User: How can an antibody grip a site where acidic side chains surround exposed backbone and a few hydrophobic residues? The target is a Streptomyces acyl carrier protein.

Target: MTSSAAPLTTTEGIQTWLRARVSHYVNIPVEQIRIDVRLTDYGMDSLAALTFSGEIEDEYGIEVPATMAWDHPTIVAISVLLRRRIDDAATAS

Starting Fv: VH: QVHLEESGGGLVKPGGSLRLSCVASGFTFGVSIMSWIRQAPGKGLEWLSYINGDGSKTSNADSMKGRFTISRDNARSSLYLQVHSLRVEDTAVYYCARGVYDYEHKANFLRHWGQGTLVTVSS VL: QSALTQPPSASGTPGQRVTISCSGSSSNIGGNVVHWYQQLPGTAPKLLIYSNNERPSGVPDRFSGSRSGTSASLAISGLRSEDEADYYCAAFDSSVGLGVFGTGTKVTVL

Here is the predicted structure of the unmutated complex.
């Protein structure tokens, strides 16, 4: 049985998933969500940001701080954080 | 929402074998460390084994070596525990559990648990 | 058998504070963070505290944890009848290469 590599674990897959979730929280079509724009520029408020952070944690099994969206304010910054932490988790016991 | 469901338990005679399964949904299965834990009736929890996301790293309790094998099939979002040479003392509820990684402390904690599957070993 | 030592039982009346100790060694609690799991009667365990003192979403702030040396402690403030359960500490043990659970503590609400 060949495993289909989940697109959500590559940088591109993570960014695609993040764009979809941000689109949901800010009610802007996903085609208009850029990875280099601050989430607050799309109107993401603090409640949405907290909910978004929890959803990332549940999806990827990586604890993220509640302040993640402020400390890493763009999809590209968040994807770099997640990619690095996924790699670190793969080597941890 | 994260869901884990174990199956494959049942009544088996000493010396027998079973394959326990855990089907997962609601998360990216292939990046999550997964564990098997068991609990004999009226007793505490025993950590049996874990397997990392891509299956390249496993660890087993000494009591399980040579008899139990953990594996995963990421395409089916499934975790397995193959158990051989079962003994009466292996009678327990077997849980699968999903690890979540704490980057700051380099540690995994068991965030989500299944409901368990009962294995009864009796002649 | 590697296990962390806990008292077998603890009790209190509603509103009281109950603490549960967890004693280990340098290979587990002495070098690794401690997690706590709650098991209500007839149910699977659930995560209560992780990484010594962190509460996951949905766990009331009356539950708190600490770690010092080779020991850890769980505290339940404002004890309620729904807190009647078994409580287990856990930590990675470097000598075994796997997590180990404590022996468990049954909390009774009088």
């Amino acid at each position: 049985m060949t495993s289909s590599a989940a697109p959500l674990t590559t940088t591109e897959g993570i960014q695609t998933w993040l764009r979809a979730r941000v689109s949901h929280y800010v009610n802007i079509p996903v085609e208009q969500i850029r990875i280099d724009v601050r989430l607050t520029d799309y109107g993401m408020d603090s409640l949405a940001a907290l909910t978004f952070s929890g959803e990332i944690e549940d999806e990827y099994g990586i604890e993220v701080p509640a302040t993640m969206a402020w400390d890493h304010p763009t999809i590209v910054a968040i994807s770099v954080l997640l990619r690095r932490r996924i790699d670190d988790a793969a080597t941890a016991s | 929402q994260v869901h884990l469901e174990e199956s494959g338990g049942g009544l088996v005679k000493p010396g027998g074998s079973l394959r326990l399964s855990c089907v997962a949904s609601g998360f990216t299965f292939g990046v999550s460390i997964m564990s098997w834990i068991r609990q004999a009736p009226g007793k505490g929890l025993e950590w049996l084994s874990y397997i990392n996301g891509d299956g390249s790293k496993t660890s087993n309790a000494d009591s399980m070596k040579g008899r139990f094998t953990i594996s995963r099939d990421n395409a089916r979002s499934s975790l397995y525990l193959q158990v051989h040479s079962l003994r009466v003392e292996d009678t327990a509820v077997y849980y699968c559990a999903r690890g979540v990684y704490d980057y700051e402390h380099k540690a995994n904690f068991l965030r989500h648990w299944g409901q368990g599957t009962l294995v009864t070993v009796s002649s | 058998q590697s296990a962390l030592t806990q008292p077998p039982s603890a009790s209190g009346t509603p509103g009281q504070r109950v603490t549960i100790s967890c004693s280990g060694s340098s290979s587990n609690i002495g070098g690794n963070v401690v997690h706590w799991y709650q098991q209500l009667p007839g149910t699977a365990p659930k995560l209560l505290i992780y990484s010594n003192n962190e509460r996951p979403s949905g766990v009331p702030d009356r539950f708190s944890g600490s770690r010092s040396g080779t020991s850890a402690s769980l505290a339940i403030s404002g004890l309620r009848s729904e807190d009647e359960a078994d409580y287990y500490c856990a930590a990675f043990d470097s000598s075994v290469g796997l997590g180990v659970f404590g022996t468990g503590t049954k909390v009774t609400v009088l």

Model: It has to replace the water around polar groups with hydrogen bonds and cover nonpolar surface without crowding like charges. All structures and binding effects here are computed, and none has been tested experimentally. Numbering is sequential along each chain; antibody residues are marked heavy or light.

User: What does heavy Y101Q/Y103R do?

Model: Predicted affinity is far lower than for the start. In CDR-H3, heavy Y101 pairs its backbone with target G61 and E63, lies against I62, D88, A89 and A92, and hydrogen-bonds to D88. Heavy Y103 rests on target R85. The mutant cannot be placed reliably, so lost aromatic packing is only a possible cause.

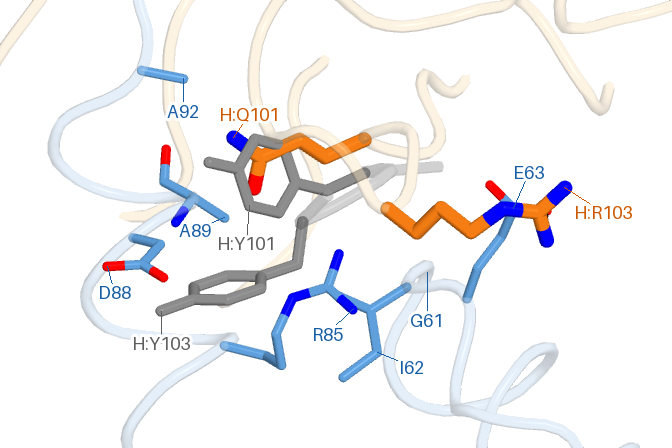
Heavy Y101Q/Y103R near target I62, R85 and D88, with old side chains gray, new ones orange and target residues blue. Here and below, any dashes link polar atoms that lie close in one sampled model; only those that persist from model to model count as bonds in the text.

User: And heavy Y101R alone?

Model: It lowers predicted affinity. Arginine might seem suited to target D88, but its placement is uncertain. Opposite charge apparently cannot replace the ring's fit against target I62 and A89.

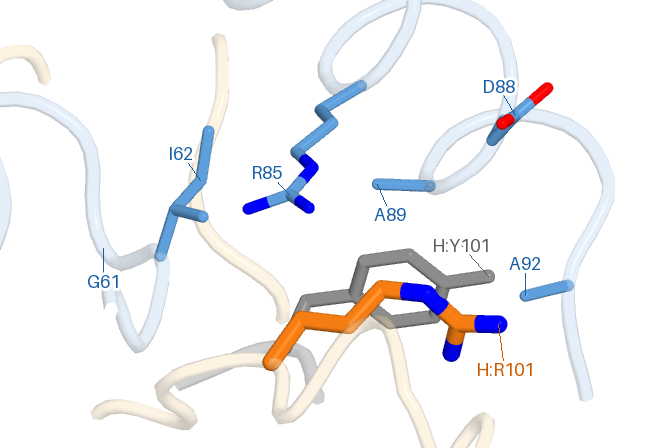
Heavy Y101R near target I62, D88 and A89.

User: What about heavy Y103P?

Model: Predicted affinity is far higher, making this the incumbent, the design that further mutations build on. Proline keeps tyrosine's contact with target R85 and adds E63. Its ring restricts the backbone, which may hold CDR-H3 in a suitable shape.

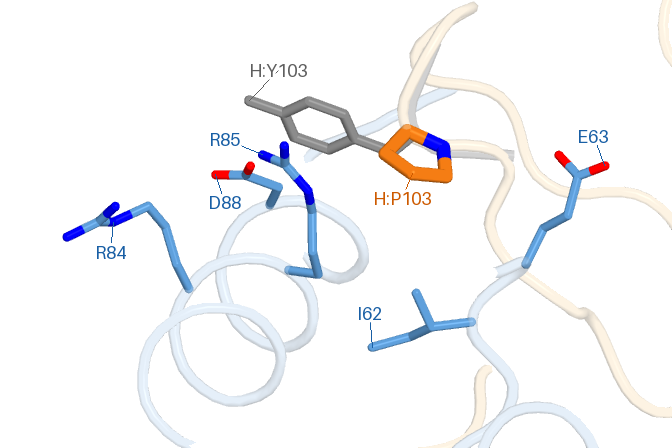
Heavy Y103P beside target E63 and R85.

User: How does heavy Y101F with light Y50G fare?

Model: This design has lower predicted affinity than the incumbent. Phenylalanine keeps the backbone bonds and most of the packing, but not the contact tyrosine now makes with target R85. Glycine removes the light framework side chain that covers and hydrogen-bonds to target E63, and light E54 now sits near that like charge. Either mutation could be responsible.

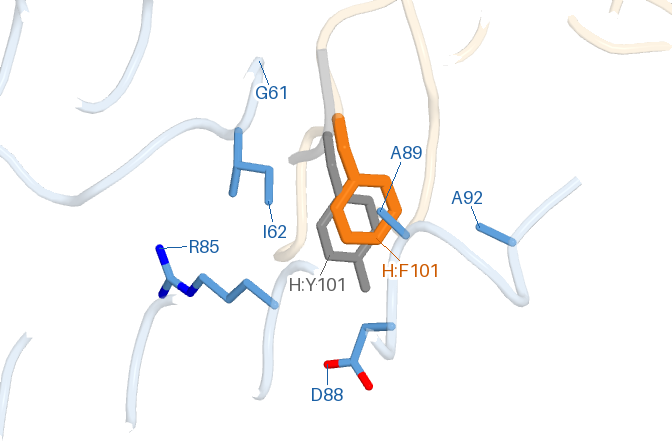
Heavy Y101F among target I62, R85 and D88.

User: Suppose it is heavy Y101E/H112R?

Model: Predicted affinity drops far below the incumbent's. Heavy H112 only grazes target D58 beforehand, and no dependable arrangement emerges afterward. Trading a ring for a carboxylate near target D88 plausibly causes repulsion, though the mutations are not separated.

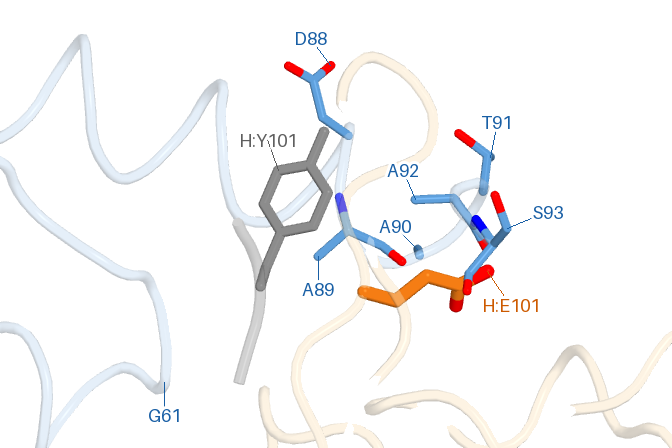
Heavy Y101E, overlaid on the earlier design's pose, near target D88 and A92.

User: What happens with heavy G30S/P103E?

Model: The result is much lower predicted affinity. Heavy G30 in CDR-H1 just brushes target T9, while the proline meets target E63 and R85. The new contacts are uncertain, but glutamate could both loosen the loop and repel target E63.

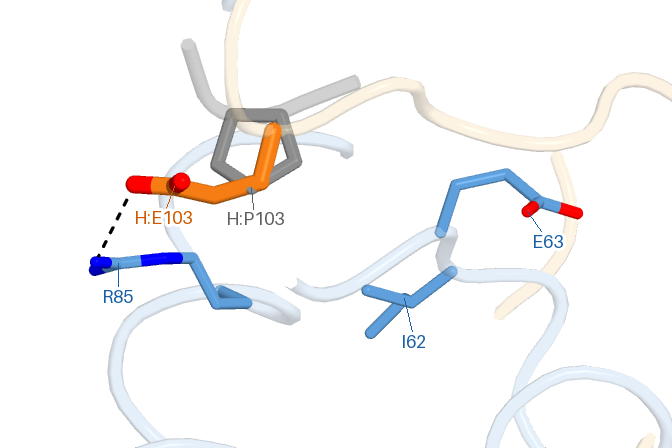
Heavy P103E near target E63 and R85.

User: And heavy S32N/K106H?

Model: Predicted affinity is higher, and both mutations join the incumbent. Where serine has no stable contact, asparagine reaches from CDR-H1 to hydrogen-bond with the backbone of target Y60 and G61. Histidine keeps lysine's backbone bond to target S93, settles against D88 and A92, and bonds to the T91 backbone. Satisfying exposed backbone may explain the pair's gain.

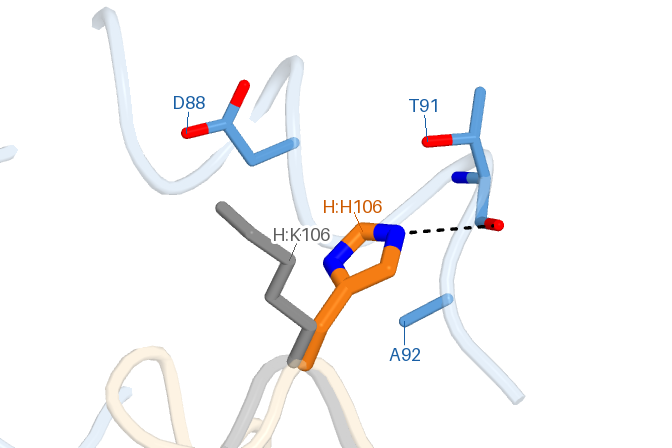
Heavy K106H beside target D88, T91 and A92.

User: What comes of heavy V31W/N52L?

Model: The pair gives lower predicted affinity. Valine touches target Y60, I62 and I86; tryptophan exchanges I62 for T9 and I14. Leucine in CDR-H2 sits more fully against target A90, but heavy T28 loses its packing with target L8 and Y60. The added bulk may displace CDR-H1.

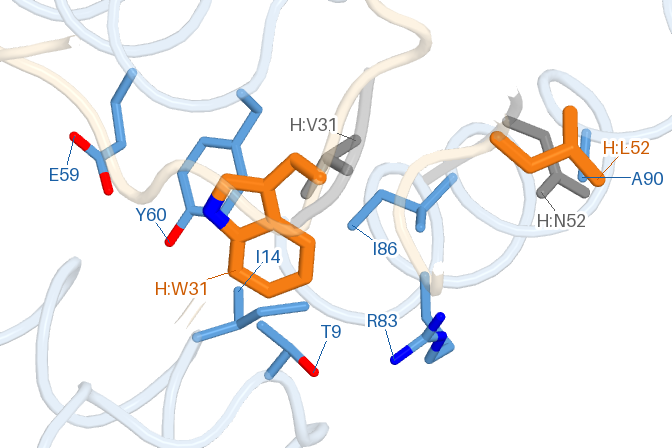
Heavy V31W/N52L near target T9, I14, Y60 and A90.

User: How about heavy I33L with light Y50R?

Model: Together they raise predicted affinity, and both carry forward. Isoleucine scarcely reaches target A89, whereas leucine contacts S93. Arginine replaces tyrosine's hydrogen bond to target E63 with a salt bridge. Heavy D102 no longer crowds that acid, and heavy N52 and K57 gain bonds to the backbone of target A90 and T91. Neither mutation can take sole credit.

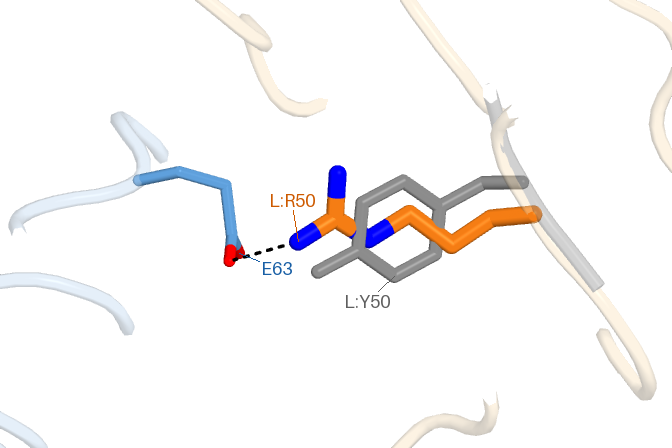
Light Y50R beside target E63.

User: What if heavy V100N accompanies the reversal light R50Y?

Model: Predicted affinity is about the same, so the incumbent stays. Asparagine lies against target G61 as valine does, and tyrosine again hydrogen-bonds to target E63. The salt bridge seems dispensable, unless the two mutations offset each other.

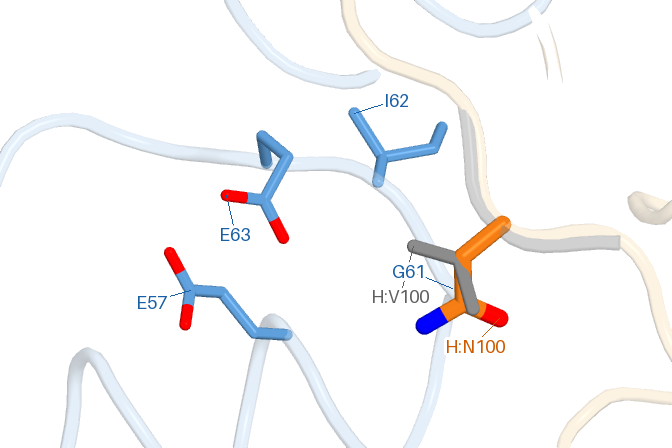
Heavy V100N near target G61 and I62.

User: What does heavy N32I change?

Model: Predicted affinity goes down. Isoleucine still touches target Y60 and G61, but its hydrocarbon side chain cannot hydrogen-bond to their backbone. Heavy P103 also loses contact with target E63. This single mutation suggests that the amide offers something that filling the space does not.

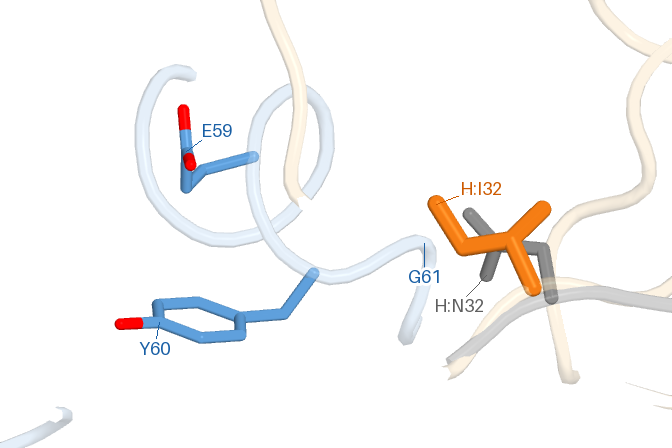
Heavy N32I beside target Y60 and G61.

User: And heavy G26E/Y101M?

Model: Lower predicted affinity results. Heavy position 26 only skims target E59 with either residue. Methionine preserves tyrosine's backbone bonds and neighbors, even adding target R85, but heavy V31, L33 and K57 each lose a contact. A flexible chain may support the surrounding interface less well than tyrosine.

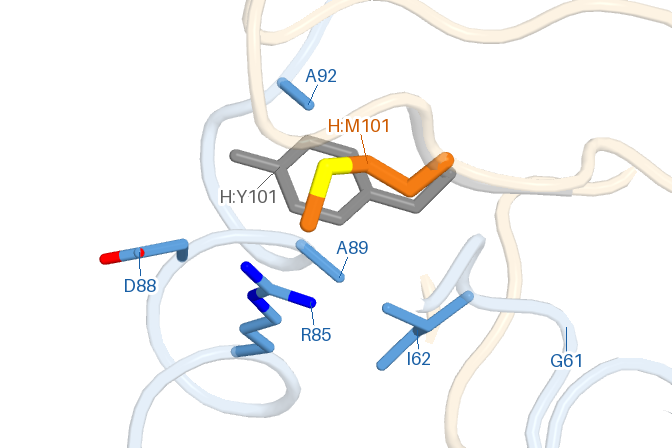
Heavy Y101M among target I62, R85 and A89.

User: How does heavy K57R/Y101W compare?

Model: Its predicted affinity is lower. Arginine in CDR-H2 bonds to target S93 in place of the T91 backbone. Tryptophan retains tyrosine's partners, yet heavy H106 loses its hold on target T91 and A92. The larger ring may disturb its neighbors, though arginine could also contribute.

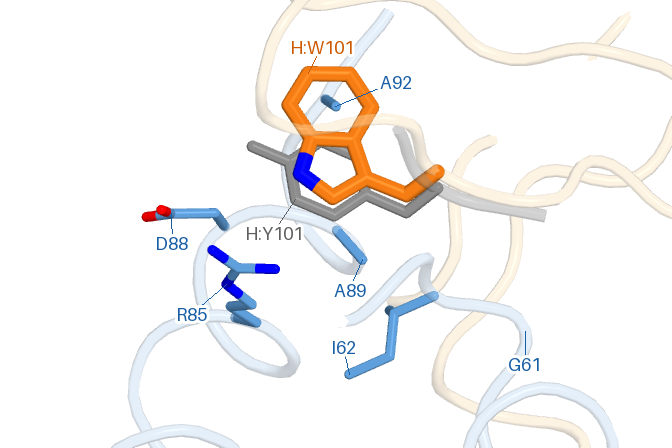
Heavy Y101W near target I62, D88 and A92.

User: What about restoring tyrosines with heavy P103Y and light R50Y?

Model: That lowers predicted affinity. Heavy Y103 keeps target E63 and R85 and adds V64, but heavy D102 again approaches the like charge of target E63, whose salt bridge reverts to a hydrogen bond. Since light R50Y makes little difference alongside heavy V100N, losing proline is the likelier cause.

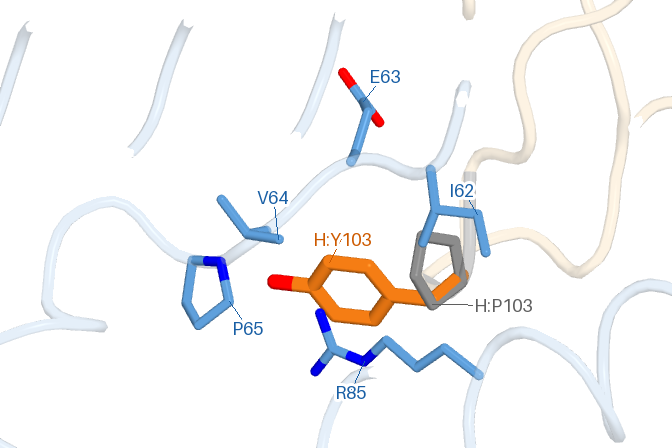
Heavy P103Y beside target E63, V64 and R85.

User: And heavy Y50G/Y101L?

Model: Predicted affinity is far lower. Heavy Y50 in CDR-H2 has only a glancing contact with target S93, which glycine gives up. Leucine keeps the backbone pairing but loses target I62 and A92, while heavy L33 and N108 lose contacts with target S93. Reduced packing may combine with weaker support for the loops.

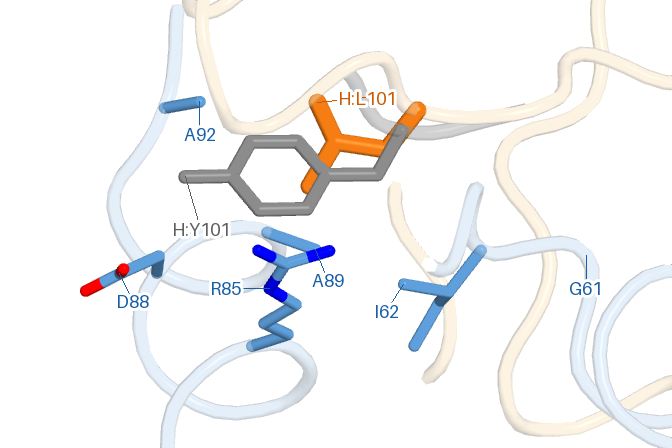
Heavy Y101L near target I62, A89 and A92.

User: What does heavy V100N/H106K give?

Model: Predicted affinity is essentially unchanged, and the incumbent stands. Asparagine again preserves the contact with target G61. Lysine keeps histidine's contacts with target T91 and A92 and adds a salt bridge to D88. Losses elsewhere, including heavy N108's backbone bond to target S93, may cancel any benefit.

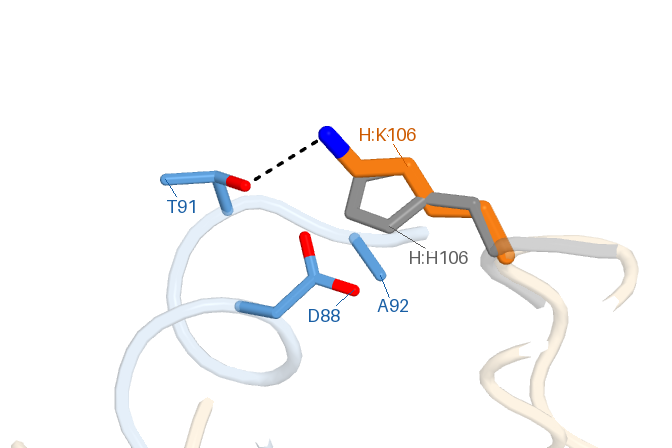
Heavy H106K beside target D88, T91 and A92.

User: Which design is best overall?

Model: The one carrying heavy S32N/I33L/Y103P/K106H and light Y50R, with a confidently modeled interface and far higher predicted affinity than the start.

Final Fv: VH: QVHLEESGGGLVKPGGSLRLSCVASGFTFGVNLMSWIRQAPGKGLEWLSYINGDGSKTSNADSMKGRFTISRDNARSSLYLQVHSLRVEDTAVYYCARGVYDPEHHANFLRHWGQGTLVTVSS VL: QSALTQPPSASGTPGQRVTISCSGSSSNIGGNVVHWYQQLPGTAPKLLIRSNNERPSGVPDRFSGSRSGTSASLAISGLRSEDEADYYCAAFDSSVGLGVFGTGTKVTVL

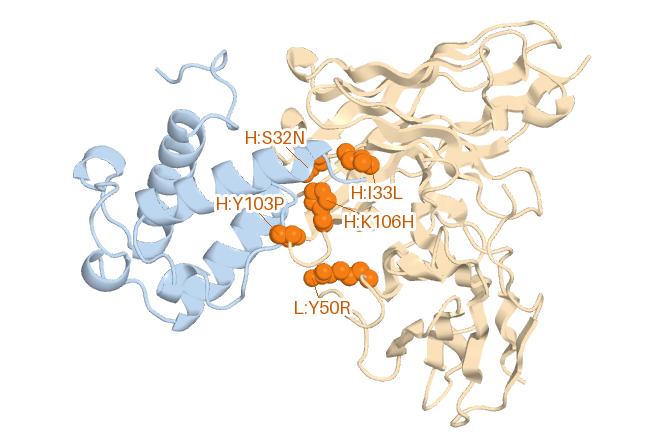
The final complex, with the target pale blue, the antibody pale orange and mutated side chains as orange spheres.

User: What does this target want from a binder?

Model: The predictions favor hydrogen bonds to its exposed backbone, supported by closely fitted side chains. Heavy Y101 is central, pairing with target G61 and E63 while its ring lies between I62 and A89. Every design replacing it has lower predicted affinity, although only arginine is tried alone. Single mutations support proline at heavy 103 and asparagine at heavy 32.

Around these, heavy T28 and R98 hold target E59, compact heavy V31 covers target I62 and I86, and heavy L33, N52, K57, H106 and N108 line the target's C-terminal end. Light 50 appears to suit either arginine or tyrosine as a partner for target E63. Heavy 100 seems to accept valine or asparagine, and heavy 106 histidine or lysine.

With less certainty, because the mutations come in pairs, the predictions argue against acids at heavy 101 or 103, bulk at heavy 31, and glycine at position 50 of either chain. Even on this acidic surface, an added salt bridge does not assure higher predicted affinity.